# Shaping a minibinder against an Escherichia coli sensor kinase

The target is a two-component sensor kinase from Escherichia coli, possibly just one domain of it. Its binding site is a mostly helical surface with both hydrophobic and charged side chains.

Target sequence: MSKALAVGRSPQDIAATSEQFIASTFHARSQVLLPDDNGKLQPLTHPQGMTPWDDAIAQWSFDKGLPAGAGTDTLPGVPYQILPLKSGEKTYGLVVVEPGNLRQLMIPEQQRLLETFTLLVANALERLTLTASEEQARMASEREQIRNACWRRFRMIYALRSRCCSVRQKS

Starting binder, a three-helix design of 65 residues: MPESFEEAARYLIEAAENNDDELSEASAEFFEWFVEEYRGGISDENRRAFRRLLRALAEVKERRR

This is the structural model for those sequences.
Amino acid sequence: MSKALAVGRSPQDIAATSEQFIASTFHARSQVLLPDDNGKLQPLTHPQGMTPWDDAIAQWSFDKGLPAGAGTDTLPGVPYQILPLKSGEKTYGLVVVEPGNLRQLMIPEQQRLLETFTLLVANALERLTLTASEEQARMASEREQIRNACWRRFRMIYALRSRCCSVRQKS
Amino acid sequence: MPESFEEAARYLIEAAENNDDELSEASAEFFEWFVEEYRGGISDENRRAFRRLLRALAEVKERRR
Repeated sequence: MSKALAVGRSPQDIAATSEQFIASTFHARSQVLLPDDNGKLQPLTHPQGMTPWDDAIAQWSFDKGLPAGAGTDTLPGVPYQILPLKSGEKTYGLVVVEPGNLRQLMIPEQQRLLETFTLLVANALERLTLTASEEQARMASEREQIRNACWRRFRMIYALRSRCCSVRQKS
Repeated sequence: MPESFEEAARYLIEAAENNDDELSEASAEFFEWFVEEYRGGISDENRRAFRRLLRALAEVKERRR
């Protein structure tokens, strides 16, 4: 009972935390957009304090899995990046990122970190999407406990080693 | 608390070294932990450690390409 309730993370929780992390780490305002049942990105309202972006281009970026905005051939002159949240070949959401200093965000190291973060966000959204589909498919036949094994597996096995922040080159 | 982050980070790095499916699963599990930590007020130390984790993950992904 209580374990099933602990798996109550929503895509909106992931989105909000991601936006806060981007603000503190990349000094940028951002908005995560998620598709509705028809694949149309929501919300359509734009947050205060961000440059309004082109909704059609955002939808195109989501549908194609291709970035737009600053640093790309699509809307290169705008002060923001439009980044698909891709896991593998599928796109699970979109994030619009508007930094306070575009030149600083466009530094290759910053772009690599942002790309890696968007991958983690995409993977998390993918998991929630797959879990929701599995629950929908199983509603008629049986009750399925949602596997919230991350904390048990995470806590049970690992002896601590301080290698997580220090990865040596192999070749 | 930093030990707990270090354990989460090690799990995520190991998954990234193995394959994309393990990374996807580990990312989802890591993010469940991360959302809870952020609600509690993420420290500057943990935020910097996460930035270092992102760099390490980027290096693993580059090596595997």

All structures and binding effects here are computed estimates that only experiments could confirm. Each variant is built on and compared with the template, the best design so far. Substitutions are always in the binder.

## Around the edges of the interface

Problem: Would you expect Arg39→Leu to destabilise the complex?

Solution: Yes, the prediction is far worse. Arg39, in the loop after helix 2, forms a salt bridge with target Asp13, despite lying near the like-charged target Arg9. Leucine cannot make that bridge, which may be why no reliable binding pose emerges.

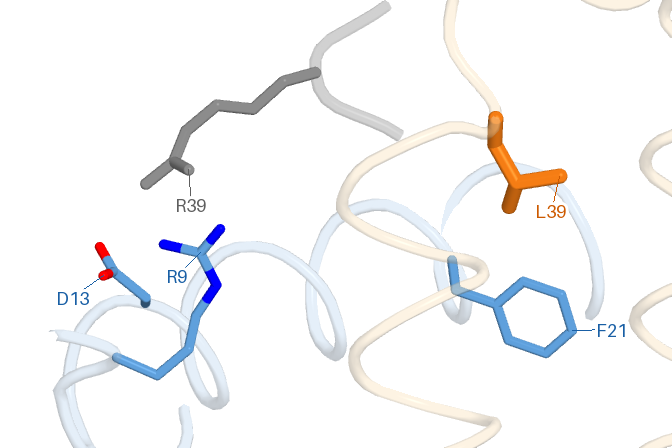
Arg39→Leu laid onto the earlier pose near target Arg9, Asp13 and Phe21, with the old side chain gray, the new one orange and target residues blue. Each close-up shows one of several predicted models, with close polar atoms joined by dashes; the text goes by what most predictions agree on, which may be fewer bonds.

Problem: What happens to binding if we go with Leu12→Phe?

Solution: Predicted binding gets much weaker. Leu12, in helix 1, has no steady target contact, whereas phenylalanine packs against target Arg147 and Trp151. However, the binder shifts and loses some packing on target Phe117 and Leu120, apparently trading central contacts for peripheral ones.

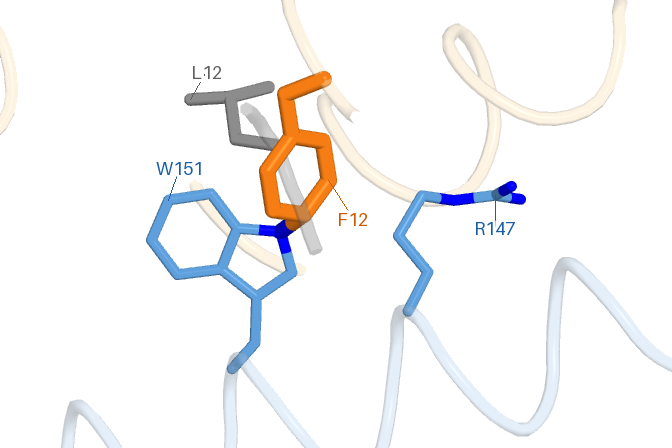
Leu12→Phe beside target Arg147 and Trp151, with the old binder laid onto the new pose.

Problem: Would Glu14→Asp/Ser24→Thr/Glu36→Ile disrupt binding?

Solution: No, modelled binding looks about the same. Position 14 stays off the target. In helix 2, Thr24 swaps a hydrogen bond to target Glu126 for packing on target Asn123, and Ile36 gives up a salt bridge to target Arg9. A new hydrogen bond from binder Arg51 to the backbone of target Thr25 may compensate.

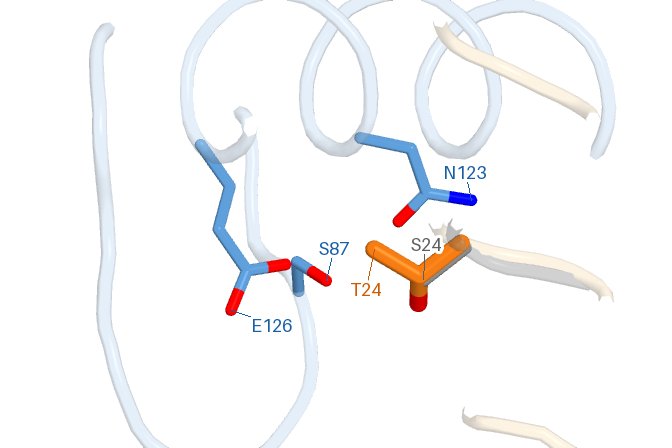
Ser24→Thr with target Ser87, Asn123 and Glu126.

Problem: Identify the impact of Leu53→Gln on binding strength.

Solution: Predicted strength decreases. Neither side chain at this helix 3 position steadily touches the target, yet the pose shifts and binder Arg39 loses its bridge to target Asp13. A polar residue here may unsettle the binder's own packing.

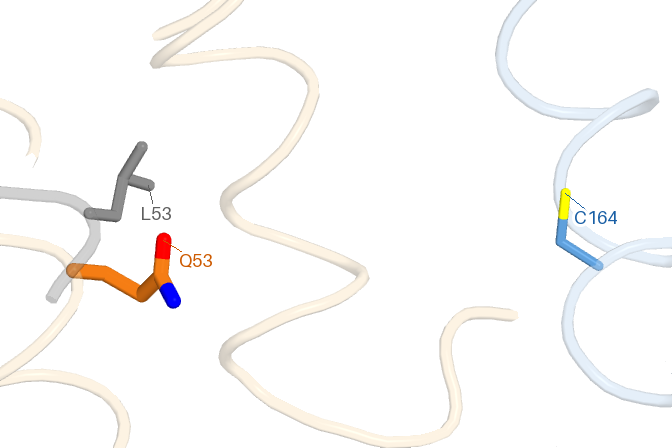
Leu53→Gln with target Cys164.

Problem: Say whether Ser24→Asn hurts or helps binding.

Solution: It is predicted to hurt. Asparagine keeps serine's hydrogen bond to target Glu126 and adds packing on target Asn123 and Arg127. The pose shifts, but the contacts alone do not explain the decline.

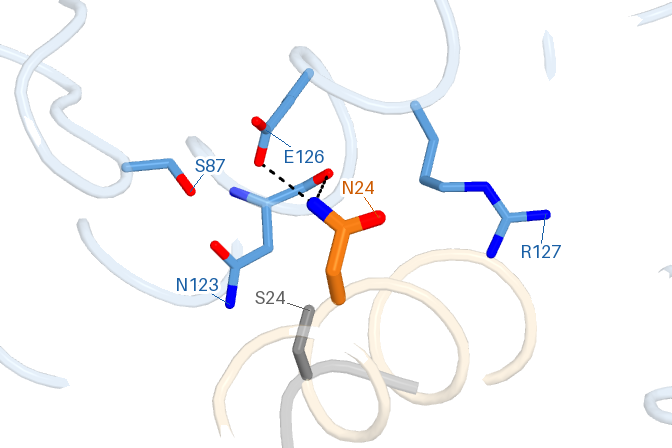
Ser24→Asn with target Asn123, Glu126 and Arg127.

Problem: How does Glu36→Met/Arg39→Tyr/Arg65→Leu affect recognition of the target?

Solution: Modelled recognition suffers. Met36 packs on target Ala4 instead of pairing with target Arg9, Tyr39 drops the bridge to target Asp13, and terminal Leu65 loses a marginal contact with target Glu115. The result fits a role for positive charge at position 39, though no substitution is isolated.

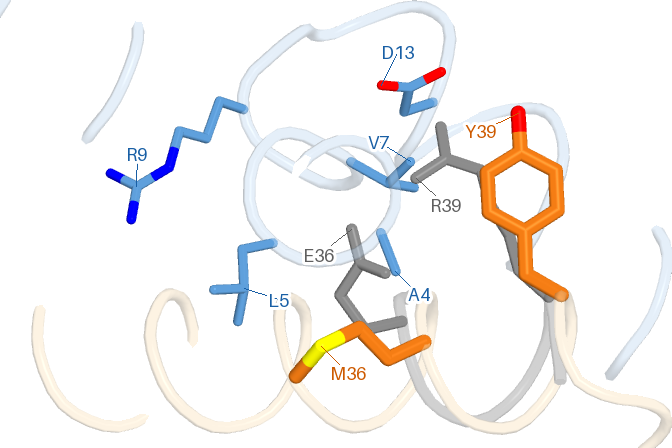
Arg39→Tyr and Glu36→Met with target Ala4, Arg9 and Asp13.

## Along helix 2

Problem: Would you expect Glu32→Leu to destabilise the complex?

Solution: No, the complex is predicted to be stabilised. Glutamate packs only on target Arg9. Leucine keeps that contact and, in a shifted pose, reaches target Ile14, Ala124, Arg127 and Leu128. This largely hydrophobic patch probably welcomes a nonpolar side chain more than a carboxylate. Binder Tyr11 and Glu29 also gain packing on target Cys150 and Trp151, respectively. This variant becomes the template.

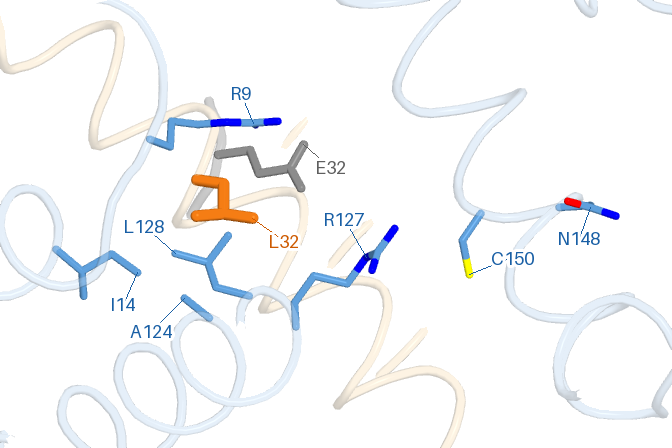
Glu32→Leu among target Arg9, Ile14, Ala124, Arg127 and Leu128.

Problem: What happens to binding with Tyr11→Val/Leu32→Val/Glu37→Met?

Solution: Predicted binding weakens. Val11 loses tyrosine's contacts with target Cys150, Arg153 and Phe154, Val32 touches only target Arg9, and Met37 forfeits a salt bridge to target Arg161. Any of these losses could contribute.

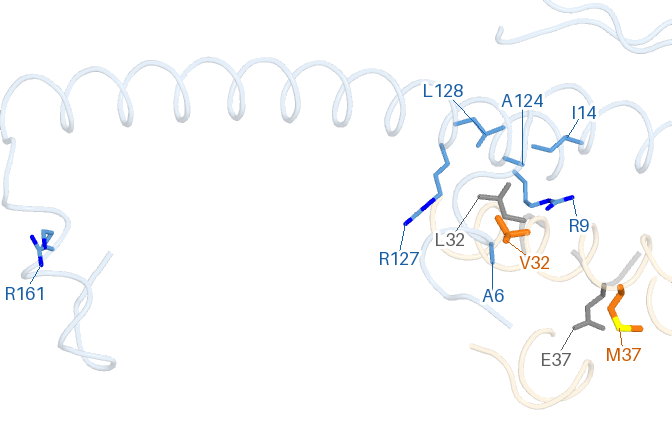
Leu32→Val and Glu37→Met with target Arg9, Ile14, Leu128 and Arg161.

Problem: Would Glu37→Asp disrupt binding?

Solution: No, computed binding looks undisturbed. The shorter acid loses the bridge to target Arg161, and packing on target Cys150 and Trp151 disappears, while binder Ile42 gains contact with target Gln20. Those outlying contacts seem dispensable, and the template keeps Glu37.

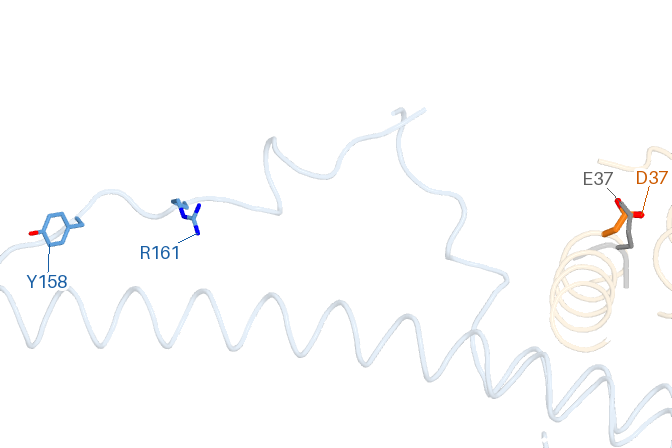
Glu37→Asp with target Tyr158 and Arg161.

Problem: Identify the impact of Ala16→Val/Ser24→Lys/Glu29→Asp on binding strength.

Solution: Predicted strength falls sharply. Position 16 stays off the target, and Lys24 turns the hydrogen bond with target Glu126 into a salt bridge. Asp29 still pairs with target Arg127 but loses target Arg147 and Trp151, while binder Phe31 slips off target Ile14. Which substitution is responsible remains unclear.

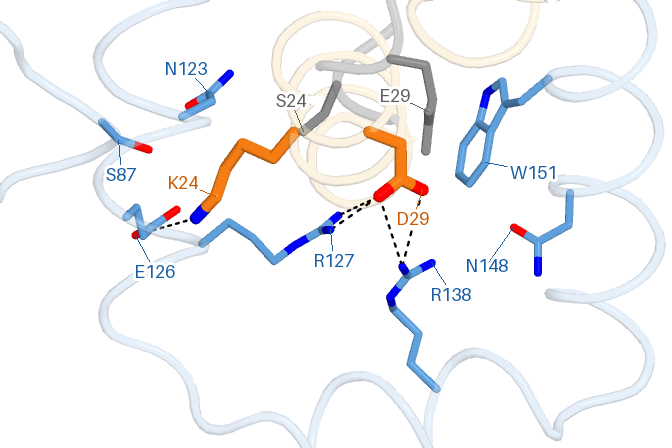
Glu29→Asp and Ser24→Lys with target Glu126, Arg127 and Trp151.

## The middle of helix 2 and its neighbours

Problem: Say whether Phe31→Leu/Glu36→Asp/Arg39→Lys hurts or helps binding.

Solution: Neither, according to the prediction. Leu31 holds on to target Val121 and Ala124 but lacks phenylalanine's contacts with target Ile14 and Phe117. Asp36 only grazes the target, and Lys39 preserves the bridge to target Asp13. Retaining the chemical character of each position may explain the tolerance.

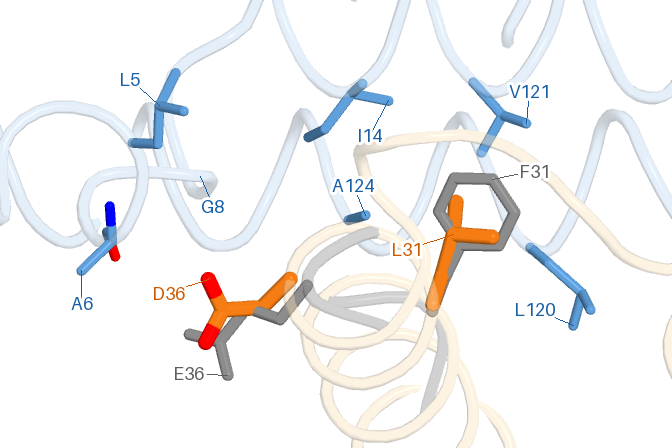
Phe31→Leu and Glu36→Asp with target Ala6, Gly8, Val121 and Ala124.

Problem: Can you help me understand the effect of Glu25→Arg/Phe31→Val/Phe50→Tyr on recognition?

Solution: Predicted recognition is essentially the same. Arg25 loses glutamate's bridge to target Arg143, and the smaller Val31 packs on target Leu120 and Ala124. In helix 3, Tyr50 keeps phenylalanine's contacts with target Phe21, Phe117 and Leu120. Position 31 evidently need not be aromatic.

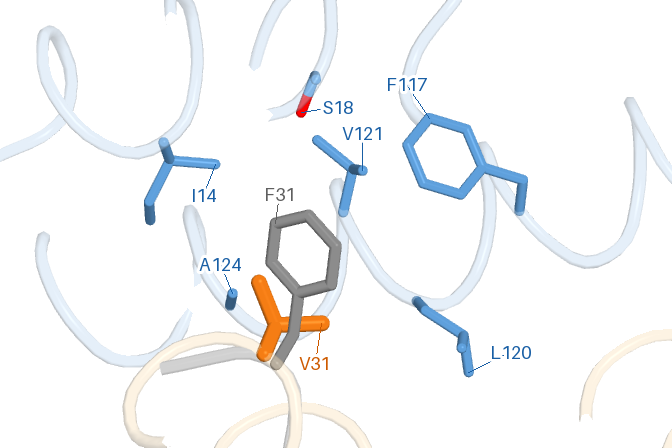
Phe31→Val with target Ile14, Phe117, Leu120, Val121 and Ala124.

Problem: Would you expect Glu25→Arg/Glu29→Gln/Phe31→Ser to destabilise the complex?

Solution: Yes, a large destabilisation is predicted. Arg25 and Gln29 give up salt bridges to target arginines, Ser31 merely brushes target Ala124, and binder Leu32 loses target Ile14 and Ala124. Since Arg25 was tolerated in the previous variant, suspicion falls on the lost charge at 29 and the small polar residue facing a hydrophobic surface at 31.

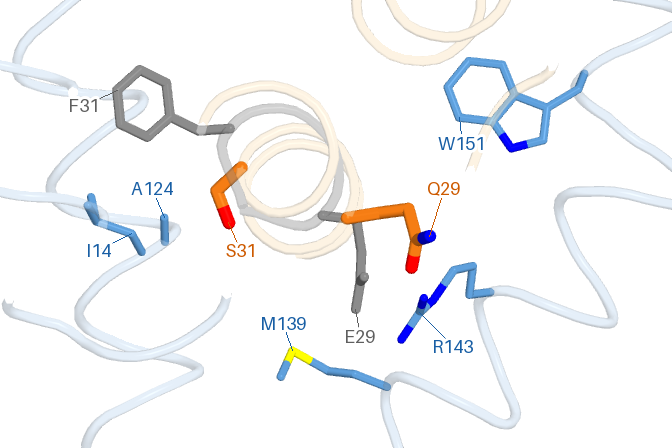
Phe31→Ser and Glu29→Gln with target Ile14, Ala124 and Arg143, the old binder laid onto the new pose.

Problem: What happens to binding if we go with Phe30→Leu/Phe31→Gln/Leu32→Ile?

Solution: Predicted binding gets far weaker, with no dependable pose. In the template, Phe30 only skims target Phe154, while Phe31 and Leu32 cover the hydrophobic patch around target Ala124. Polar glutamine and β-branched isoleucine may both suit that patch poorly, but their effects cannot be separated.

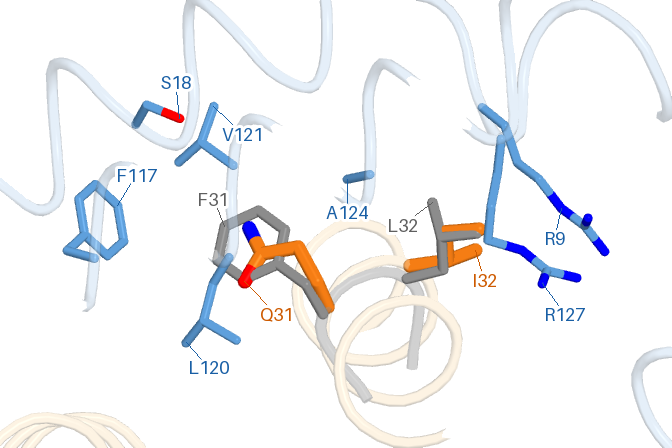
Leu32→Ile and Phe31→Gln with target Arg9, Phe117, Val121 and Ala124.

Problem: Would Ser24→Lys/Phe31→Leu/Tyr38→Met disrupt binding?

Solution: No, it enhances predicted binding. Lys24 replaces the hydrogen bond to target Glu126 with a salt bridge, and Leu31 packs on target Leu120, Val121 and Ala124. Met38 drops tyrosine's contacts with target Thr17 and Gln20, while binder Ile42 picks up the latter. Lys24 and Leu31 each appeared earlier in variants that brought no gain, so the credit belongs to the combination. All three substitutions enter the template.

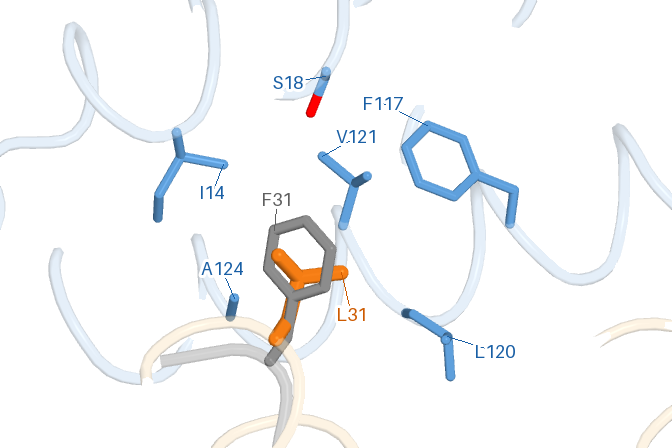
Phe31→Leu with target Ile14, Phe117, Leu120, Val121 and Ala124.

## Across the binding face

Problem: Identify the impact of Met1→Ser/Glu36→Ala/Arg47→Glu on binding strength.

Solution: Predicted strength is about unchanged. Ser1 and Ala36 give up contacts with target Leu5. In helix 3, Glu47 packs on target Ser24 and Thr25 as arginine does, and adds a hydrogen bond to the latter. These neutral polar partners seem to accept either charge. The template stays as it is.

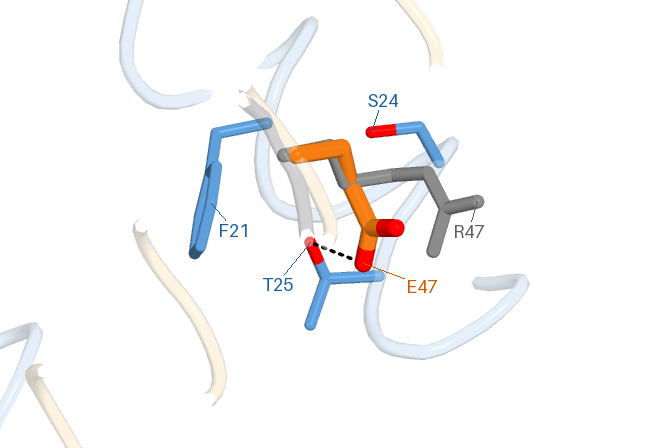
Arg47→Glu with target Phe21, Ser24 and Thr25.

Problem: Say whether Leu32→Val hurts or helps binding.

Solution: It hurts in the prediction. Leucine packs on target Ile14, Ala124 and Leu128, whereas valine only just reaches target Arg9. The pose shifts, and binder Ile42 loses target Gln20. Being nonpolar is apparently not enough here, and leucine's length probably matters too.

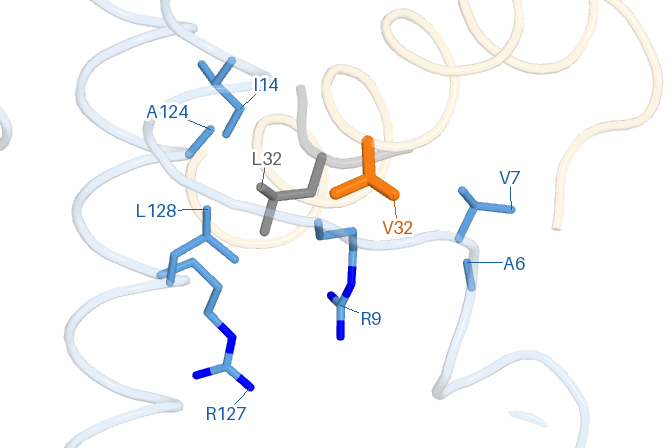
Leu32→Val with target Arg9, Ile14, Ala124 and Leu128.

## What this target wants from a binder

The best design carries Ser24→Lys/Phe31→Leu/Glu32→Leu/Tyr38→Met. It is predicted to bind far better than the starting design, with a confidently modelled interface.

Final sequence: MPESFEEAARYLIEAAENNDDELKEASAEFLLWFVEEMRGGISDENRRAFRRLLRALAEVKERRR

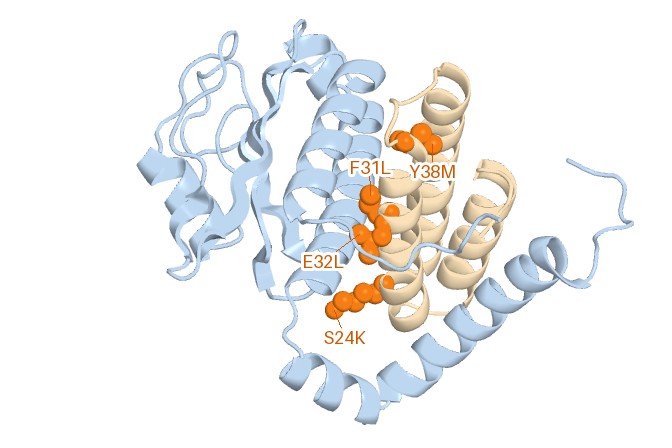
The final complex, with the target pale blue, the binder pale orange and the side chains that differ from the start as orange spheres.

The predictions favor a hydrophobic centre on binder helix 2. Leucine at 32 has the clearest support, reaching target Ile14, Ala124 and Leu128 where glutamate and valine do not. Position 31, facing target Leu120, Val121 and Ala124, accepts phenylalanine, leucine or valine in the combinations tried. Binder Phe34 and Val35 extend the packing to target Thr17. On helix 3, Phe50, Leu54 and Leu57 together cover target Phe21, Thr116, Phe117 and Leu120, though this surface is little explored by substitution.

Around that centre, the final model pairs binder Lys24 with target Glu126, Ser27 with target Asn123, and Arg55 with target Glu109. Arginine or lysine looks preferable at 39, although its bridge to target Asp13 is not among the final contacts. Binder positions 36, 37 and 47 appear more forgiving.

The predictions argue against a polar residue at binder position 31, valine at 32, an uncharged residue at 39 and asparagine at 24. They also discourage phenylalanine at 12 and glutamine at 53, a reminder that positions with no direct contact can still move the whole binder.